Nanobody variants against a metal ABC transporter ATPase from Gammaproteobacteria

Target sequence, which may be one domain of the protein: MKPWQLSVAVLFGRVLRVEVLTLRCCGYKVQVISRAGRVRTLEYAPGRQLWPGLAMLKARLRGCGIRQMLLLQPESHDEIIGRPVLLEPDPGLRITLR

Starting nanobody (VHH): EVQLVESGGGLVQPGGSLRLSCAASGFTLSDDIYIHWVRRAPGKGEELVARIDLEDGETYYADSVKGRFTISADISKNTAYLQMNSLRVEDTAVYYCARADLRETEYIIYYRTTHWGQGTLVTVSS

Predicted starting complex, target first:
């Protein structure tokens, strides 16, 4: 999904939450979860879904009308693989986008 | 009663200019709102044209209008504006001014559209 599509979805109340995943090897992945349950990845640039820095990611989300996001597993190094997802919901770290 | 009233629409030739106004009443333009312009062309869905964050003056533009349109606000007149330059036939649409308010849920804080104007028609035709 492109940033302009996110801006529209946010303004019309279609976004349930935004999750930012830290990928140790590669940067950040931004997942947008709609109220209809659809999950889409926010593009950094055309055809690019990995964000090289947290500051630019925050600025882009702020520009889309978002003022808080969930940063998932901020205390873990890179061990997202194999996590039991259904038994232990991870509330994430709430990050204000000033 | 919160109201937004658009004005300044009309017929203009390609390459021409128009300035749309959005007069707010029942509230004061303030830090916790966005003002934005949405357009609907015949047979098309809604398009976010421009947005201004009244807290810091930060703006956002659709790629289709970037460099041609300018959103602004005059707090003393309680009015927002959309300056439209270098107009094209594809800019023909009904233009709506809208207010977005800050909303907080358990998972997200975001701006959601809460009020719409009635719209003003812009026709770009030779």
């Amino acid at each position: 999904m492109k940033p302009w599509q996110l801006s529209v979805a946010v303004l019309f109340g279609r976004v349930l939450r935004v999750e930012v995943l830290t990928l140790r090897c590669c940067g950040y992945k931004v997942q947008v979860i709609s109220r209809a349950g659809r999950v889409r990845t926010l593009e950094y640039a055309p055809g690019r879904q990995l964000w090289p820095g947290l500051a630019m990611l925050k600025a882009r989300l702020r520009g889309c009308g978002i003022r808080q996001m969930l940063l998932l597993q901020p205390e873990s190094h890179d061990e997202i693989i194999g996590r039991p997802v259904l038994l232990e919901p991870d509330p994430g770290l709430r990050i204000t986008l000033r | 009663e919160v109201q937004l009233v658009e004005s300044g629409g009309g017929l203009v030739q390609p390459g021409g200019s128009l300035r749309l106004s959005c007069a707010a009443s029942g509230f004061t333009l303030s830090d916790d709102i966005y003002i934005h312009w949405v357009r609907r062309a015949p047979g098309k869905g809604e398009e976010l044209v421009a947005r201004i964050d009244l807290e810091d003056g930060e703006t956002y533009y659709a790629d289709s209008v970037k460099g041609r349109f300018t959103i602004s606000a005059d707090i003393s007149k309680n009015t927002a504006y959309l300056q439209m330059n270098s107009l094209r036939v594809e800019d023909t649409a009904v233009y709506y001014c809208a207010r977005a308010d800050l909303r907080e849920t358990e998972y997200i804080i975001y701006y959601r559209t809460t009020h719409w104007g009635q719209g003003t028609l812009v026709t770009v035709s030779s």

The site combines a hydrophobic patch around target Val10, Leu11 and Phe12 with a positively charged segment from Arg62 to Gln68. The starting nanobody's CDR3 loop pairs its backbone with target Leu11, Gly65, Arg67 and Gln68, while acidic CDR2 residues face target Arg62. Residues are numbered sequentially along each chain, not by an antibody scheme. All structures and binding effects are model predictions, and experiments might show something different.

Each design is compared with the parent sequence, the best one up to that point. Mutations are carried forward only where stated.

The first design carries Y111F and is predicted to bind far more weakly. Binder Tyr111 forms a backbone hydrogen bond with target Gly65 and lies against Gly65 and Arg67. With phenylalanine, the model finds no reliable binding arrangement. Only a hydroxyl has been removed, and the parent's contacts do not explain so large an effect.

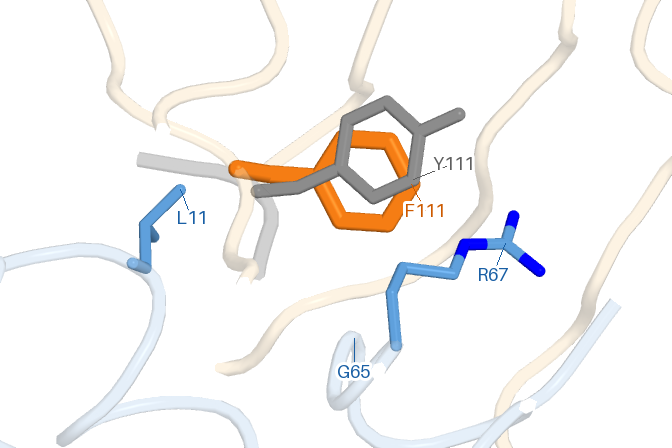
Y111F is shown near target Leu11, Gly65 and Arg67, with the old side chain in gray, the new one in orange and target residues in blue. These views use one predicted model apiece and draw its polar contacts as dashes; the text follows the consensus of the predictions, so the two can differ.

With Y110H, the nanobody is expected to be a weaker binder. Its Tyr110 rests on target Val10 and hydrogen bonds to Arg35. Histidine keeps the Val10 contact but loses the bond, perhaps because the smaller ring has less reach.

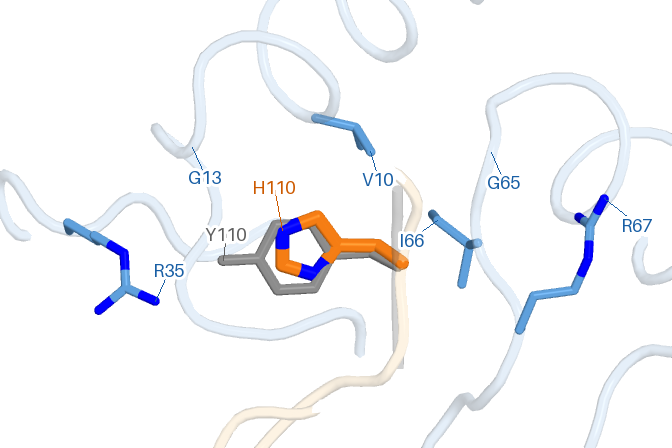
Y110H is shown with target Val10, Arg35 and neighboring residues.

Combining E55Y and T105W makes the design much less likely to bind, by the model. Binder Glu55 only grazes target Arg62, as Thr105 does target Arg35, yet the mutant cannot be placed on the target with confidence. Large rings may fit poorly at these margins, although either mutation could be responsible.

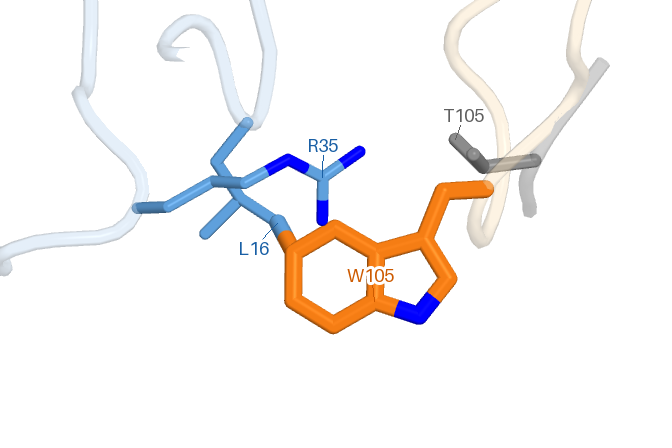
T105W is shown beside target Leu16 and Arg35.

The L102Y design is predicted to bind far more weakly. Leu102, in CDR3, sits against target Arg67, and no dependable complex emerges with tyrosine there. The space beside the arginine may suit a compact aliphatic group better than a long, rigid ring.

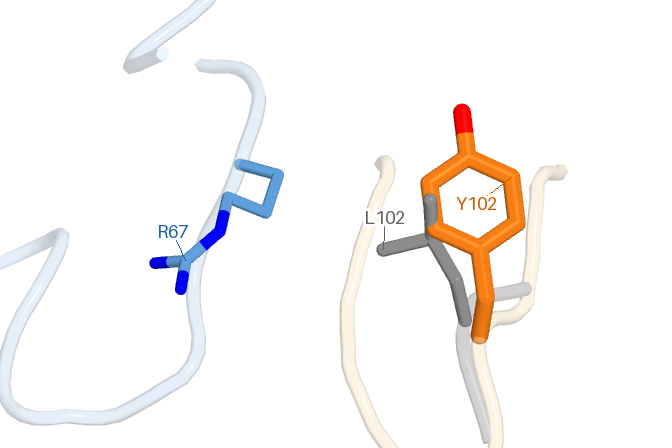
L102Y is shown next to target Arg67.

I109Y gives what is expected to be a much weaker binder. Binder Ile109 lies across target Arg67 and Gln68 and pairs with their backbone, whereas the tyrosine variant has no well-defined position on the target. A bulky ring could make this close approach of the main chains harder.

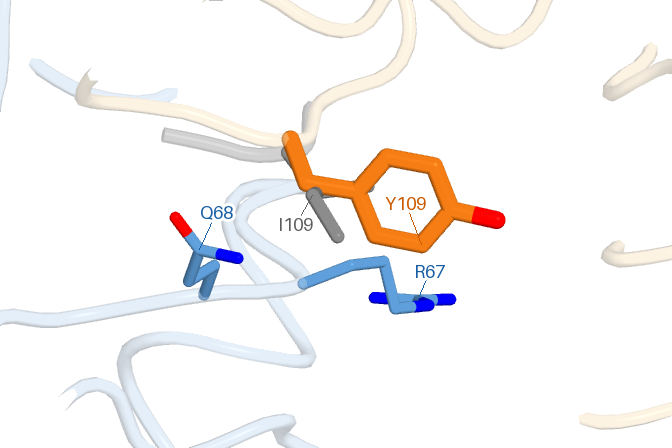
I109Y is shown with target Arg67 and Gln68.

By the model, a design with L102I and Y111A is far less likely to bind. Both original side chains touch target Arg67, and the mutant yields no trustworthy complex. Isoleucine moves a branch toward the backbone and alanine removes a ring, so either might disturb the packing around that arginine.

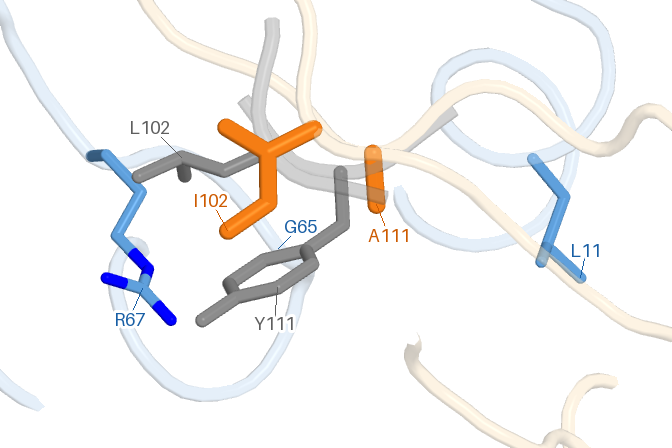
L102I and Y111A are shown with target Leu11, Gly65 and Arg67.

The I108L design is predicted to bind more tightly and becomes the parent sequence. Binder Ile108 contacts target Arg17 and Ile66, while leucine settles against Val15 and Val18. The two side chains match in size and are similarly hydrophobic, so the gain probably comes from shape, with the more distant branch of leucine suiting this nonpolar surface.

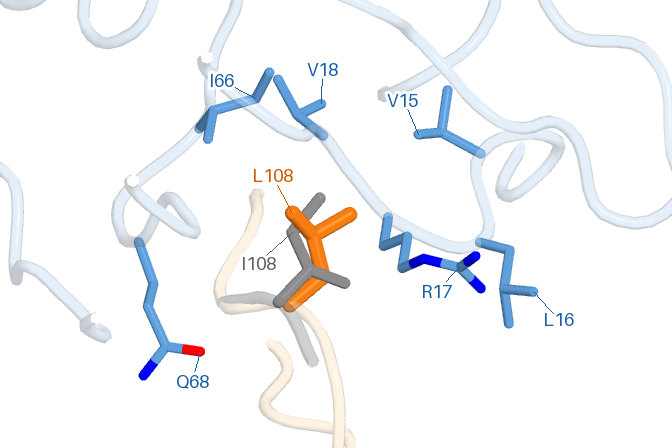
I108L is shown among target Val15, Arg17, Val18 and Ile66.

Introducing Y110L with R112F is expected to produce a much weaker binder. In the parent sequence, Tyr110 meets target Val10 and Arg35, and Arg112 lies over target Gly13. The model cannot confidently position the mutant. Both mutations trade polar groups for hydrocarbon of a different shape, and their effects cannot be separated.

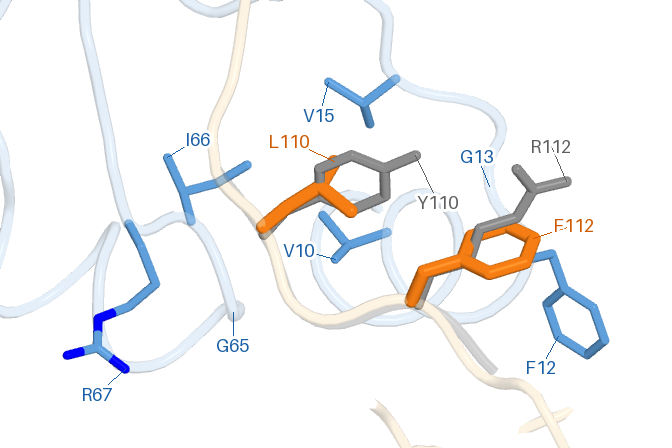
Y110L and R112F are shown near target Val10, Phe12, Gly13 and Val15.

T113A makes the nanobody more likely to bind, by the model, and joins I108L in the parent sequence. Binder Thr113 pairs its backbone with target Leu11 and also hydrogen bonds to that residue's main chain through its hydroxyl. Alanine keeps the backbone pairing and packs against the leucine, suggesting that a small nonpolar group suits this patch. The predicted gain comes even though binder Leu48 loses touch with target Leu11 and binder Asp53 loses its salt bridge to target Arg67.

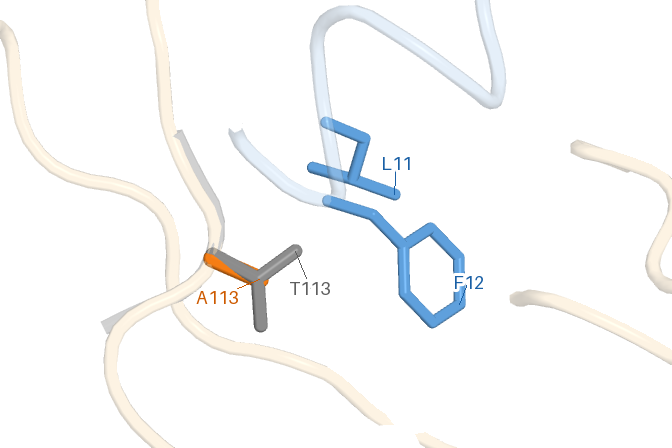
T113A is shown beside target Leu11 and Phe12.

The Y111W design is predicted to bind about as tightly as the parent sequence, which is retained. Tryptophan preserves the backbone bond to target Gly65 and the contact with Arg67, and adds packing against Gly65. Elsewhere, binder Glu46 gains a salt bridge to target Arg14 and binder Leu108 reaches target Arg17 and Met69, while the bond from binder Tyr110 to target Arg35 disappears. These shifts may roughly cancel.

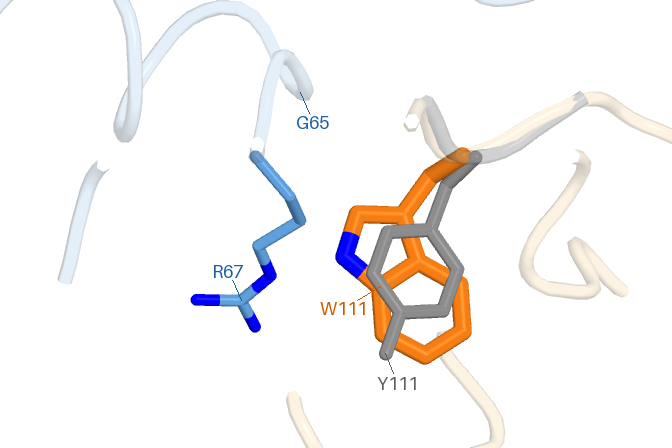
Y111W is shown with target Gly65 and Arg67.

A100S leaves the expected binding strength essentially unchanged and is not kept. Alanine and serine at this CDR3 position both make only glancing contact with target Leu11. The added hydroxyl appears small enough to fit but finds no partner on the target.

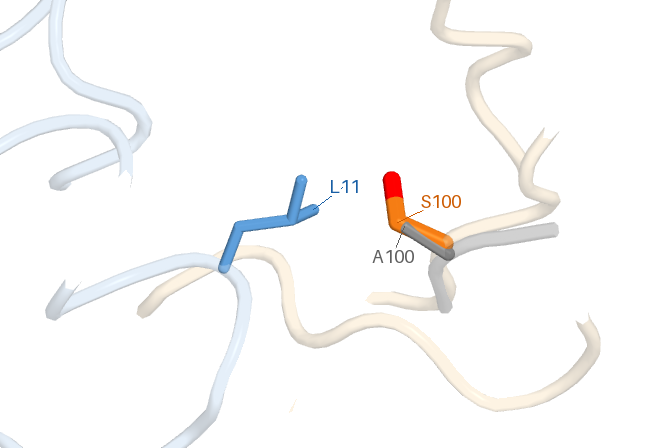
A100S is shown near target Leu11.

With Y111H, the design is about as likely to bind as the parent sequence, by the model, so tyrosine stays. Histidine holds the backbone bond to target Gly65 and lies against Gly65 and Arg67. Binder Arg51 gains a hydrogen bond to the backbone of target Arg62, and binder Leu108 and Arg112 pick up target Arg17 and Phe12, respectively. Binder Tyr110 again releases target Arg35.

Tyrosine, tryptophan and histidine all have a polar group that phenylalanine lacks, which might explain the pattern at position 111. However, phenylalanine was tested before I108L and T113A, and the improved parent may simply be more tolerant.

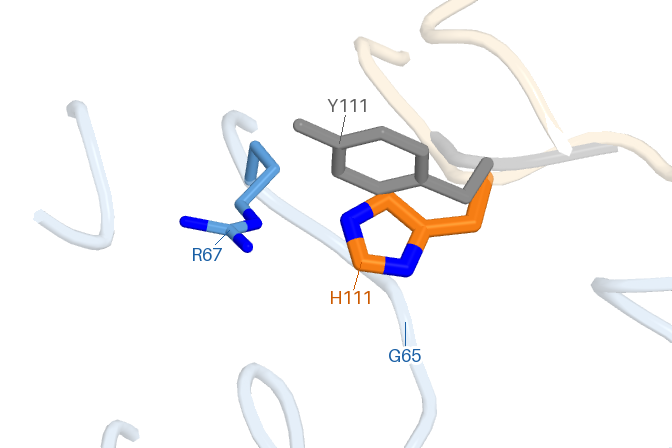
Y111H is shown with target Gly65 and Arg67.

The design pairing Y110H with A113V is predicted to bind more weakly. Binder His110 again touches target Val10 without bonding to Arg35. Binder Val113 keeps alanine's contacts with target Leu11 and extends to Phe12. Since Y110H alone was already unfavorable, the effect of valine is unclear, but its extra packing does not rescue the pair.

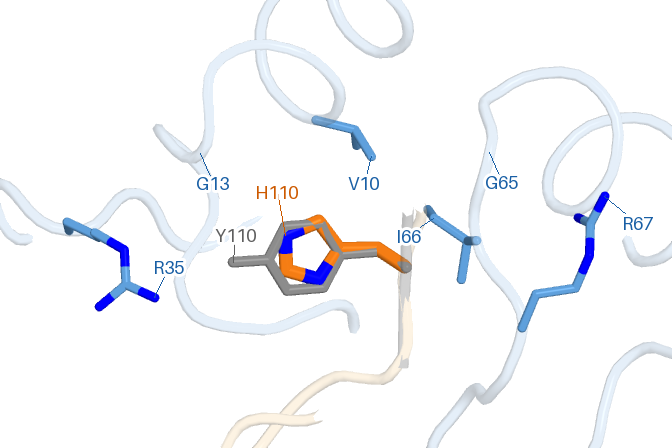
Y110H is shown amid target Val10, Gly13, Arg35 and Ile66.

Together, I109Y and Y111W are expected to give a weaker binder. Binder Tyr109 still covers target Arg67 and Gln68 but loses the backbone bond to Gln68. Binder Trp111 remains bonded to target Gly65 and packs there instead of on Arg67, while binder Arg51 gains packing against target Gly63. Y111W alone was neutral in this parent, which points to Tyr109 and agrees with the earlier I109Y result.

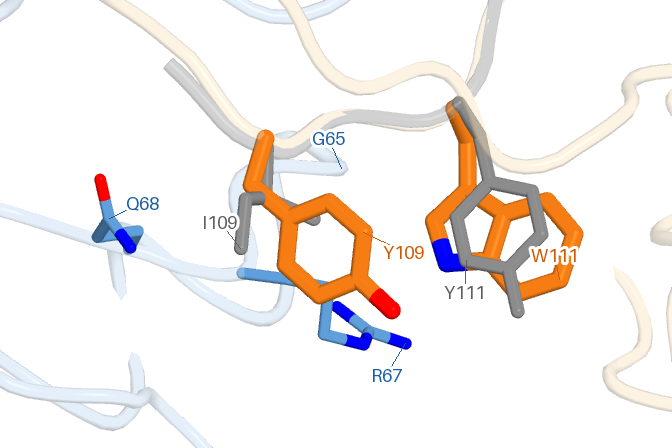
I109Y and Y111W are shown with target Gly65, Arg67 and Gln68.

A design carrying Y107R and L108H is far less likely to bind, by the model. Binder Tyr107 rests on target Leu16 and Arg17, and arginine keeps only Arg17. Binder Leu108 touches target Val15 in this parent, while histidine also reaches Leu16, Arg17 and Ile66 and makes a backbone hydrogen bond with Gln68. The broader contact does not explain the result. A positive charge beside target Arg17, a polar ring on a nonpolar surface, or both may be costly.

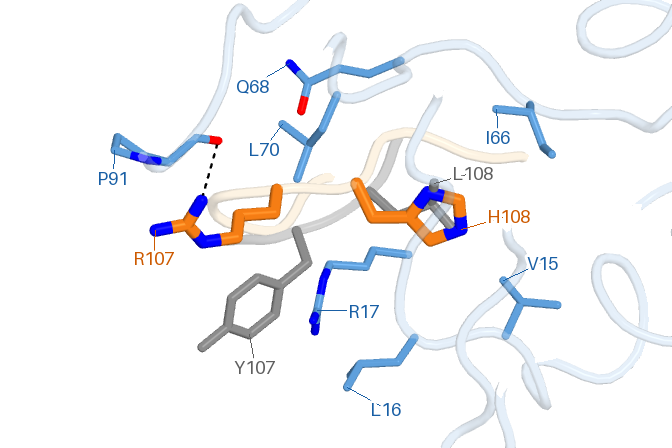
Y107R and L108H are shown among target Val15, Leu16, Arg17, Ile66 and Gln68.

With I109D and Y111W, the nanobody is predicted to bind far more weakly. The parent residues pair with the target backbone at Gly65, Arg67 and Gln68, but the mutant has no reliable placement. Because tryptophan alone was tolerated, aspartate is the likelier cause. Although its charge complements target Arg67, it may be too short and too strongly hydrated to replace the packing of isoleucine.

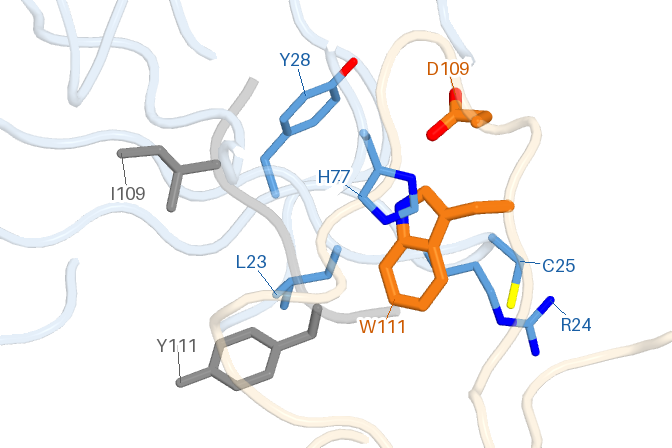
I109D and Y111W are shown with the old binder laid onto the new pose, near target Leu23, Arg24, Cys25, Tyr28 and His77.

The design with D53E and I109Q is expected to be a stronger binder, and both mutations enter the parent sequence. Binder Asp53 had no persistent target contact in the preceding parent, whereas the longer glutamate forms a salt bridge with target Arg62. Binder Gln109 retains the backbone pairing and packing with target Arg67 and Gln68, plausibly because it is slender, flexible and uncharged.

Elsewhere, target Arg94 gains a salt bridge from binder Glu104 and a hydrogen bond from the backbone of binder Thr105. Binder Glu58 and Tyr110 lose their links to target Arg62 and Arg35, respectively, and binder Arg51 comes near the like charge of Arg62. Neither mutation was tested alone, so the predicted gain belongs to the pair.

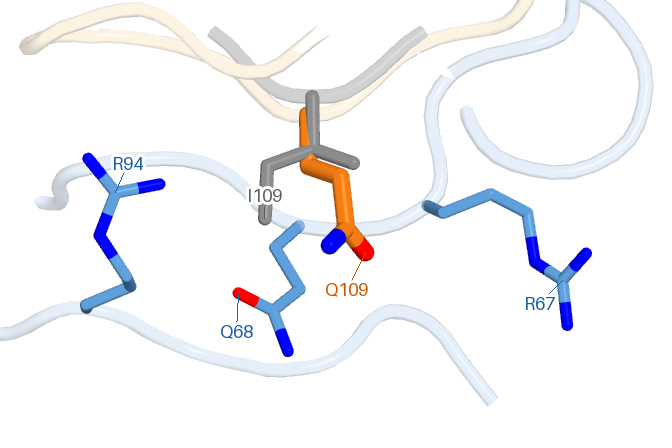
I109Q is shown with target Arg67, Gln68 and Arg94.

A100W makes the design much less likely to bind, by the model. Binder Ala100 only brushes target Leu11, and tryptophan leaves no convincing complex. Given that serine was tolerated, the position probably has room for a small side chain but not a large ring system.

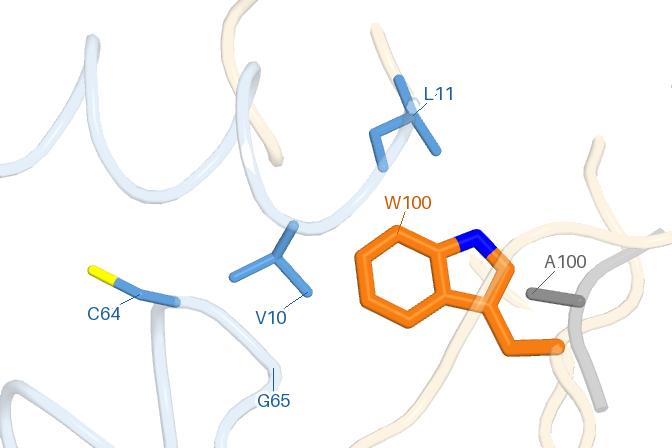
A100W is shown near target Val10, Leu11, Cys64 and Gly65.

The best design overall carries D53E, I108L, I109Q and T113A. It is predicted to bind far more tightly than the starting nanobody, and its interface is modelled with confidence.

Final sequence: EVQLVESGGGLVQPGGSLRLSCAASGFTLSDDIYIHWVRRAPGKGEELVARIELEDGETYYADSVKGRFTISADISKNTAYLQMNSLRVEDTAVYYCARADLRETEYLQYYRATHWGQGTLVTVSS

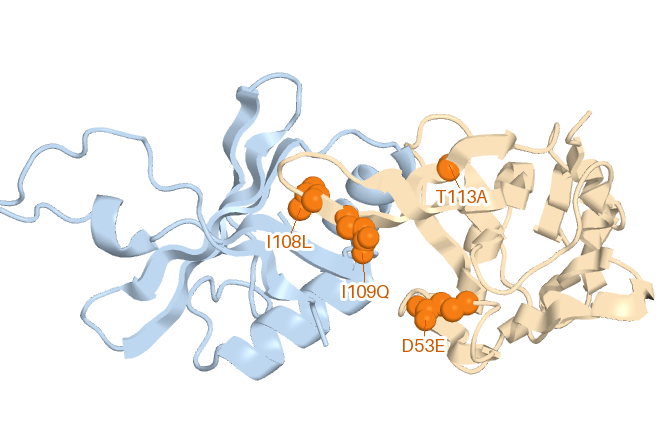
The whole final complex is shown with the target in pale blue, the binder in pale orange and the side chains that differ from the start as orange spheres.

Against this target, the predictions favor a CDR3 that pairs with the target main chain, joining binder Tyr107 to target Leu70, Gln109 to Arg67 and Gln68, Tyr111 to Gly65, and Ala113 to Leu11. Around these bonds, they favor leucine at binder position 108 for the surface near target Val15, and alanine at 113 against target Leu11. Glutamine at 109 is favored together with glutamate at 53, which reaches target Arg62. Binder His36, Glu46 and Trp116 cover target Leu11 and Phe12, though they were never varied.

The predictions also favor keeping binder Leu102 against target Arg67, a small residue at 100, and tyrosine at 110. That tyrosine's bond to target Arg35 can be lost without a net penalty, so the fit of its ring may matter more. Position 111 accepts tyrosine, tryptophan or histidine. Mutations to avoid are large rings at 100, 102 and 109, histidine at 110, probably aspartate at 109 and, at least in the starting sequence, phenylalanine at 111. The pairs E55Y with T105W, L102I with Y111A, Y110L with R112F, and Y107R with L108H are also strongly disfavored, without either member being singled out. Additional contacts alone do not ensure tighter predicted binding, which seems to depend more on side chains whose size and polarity suit the surface and leave the backbone pairing intact.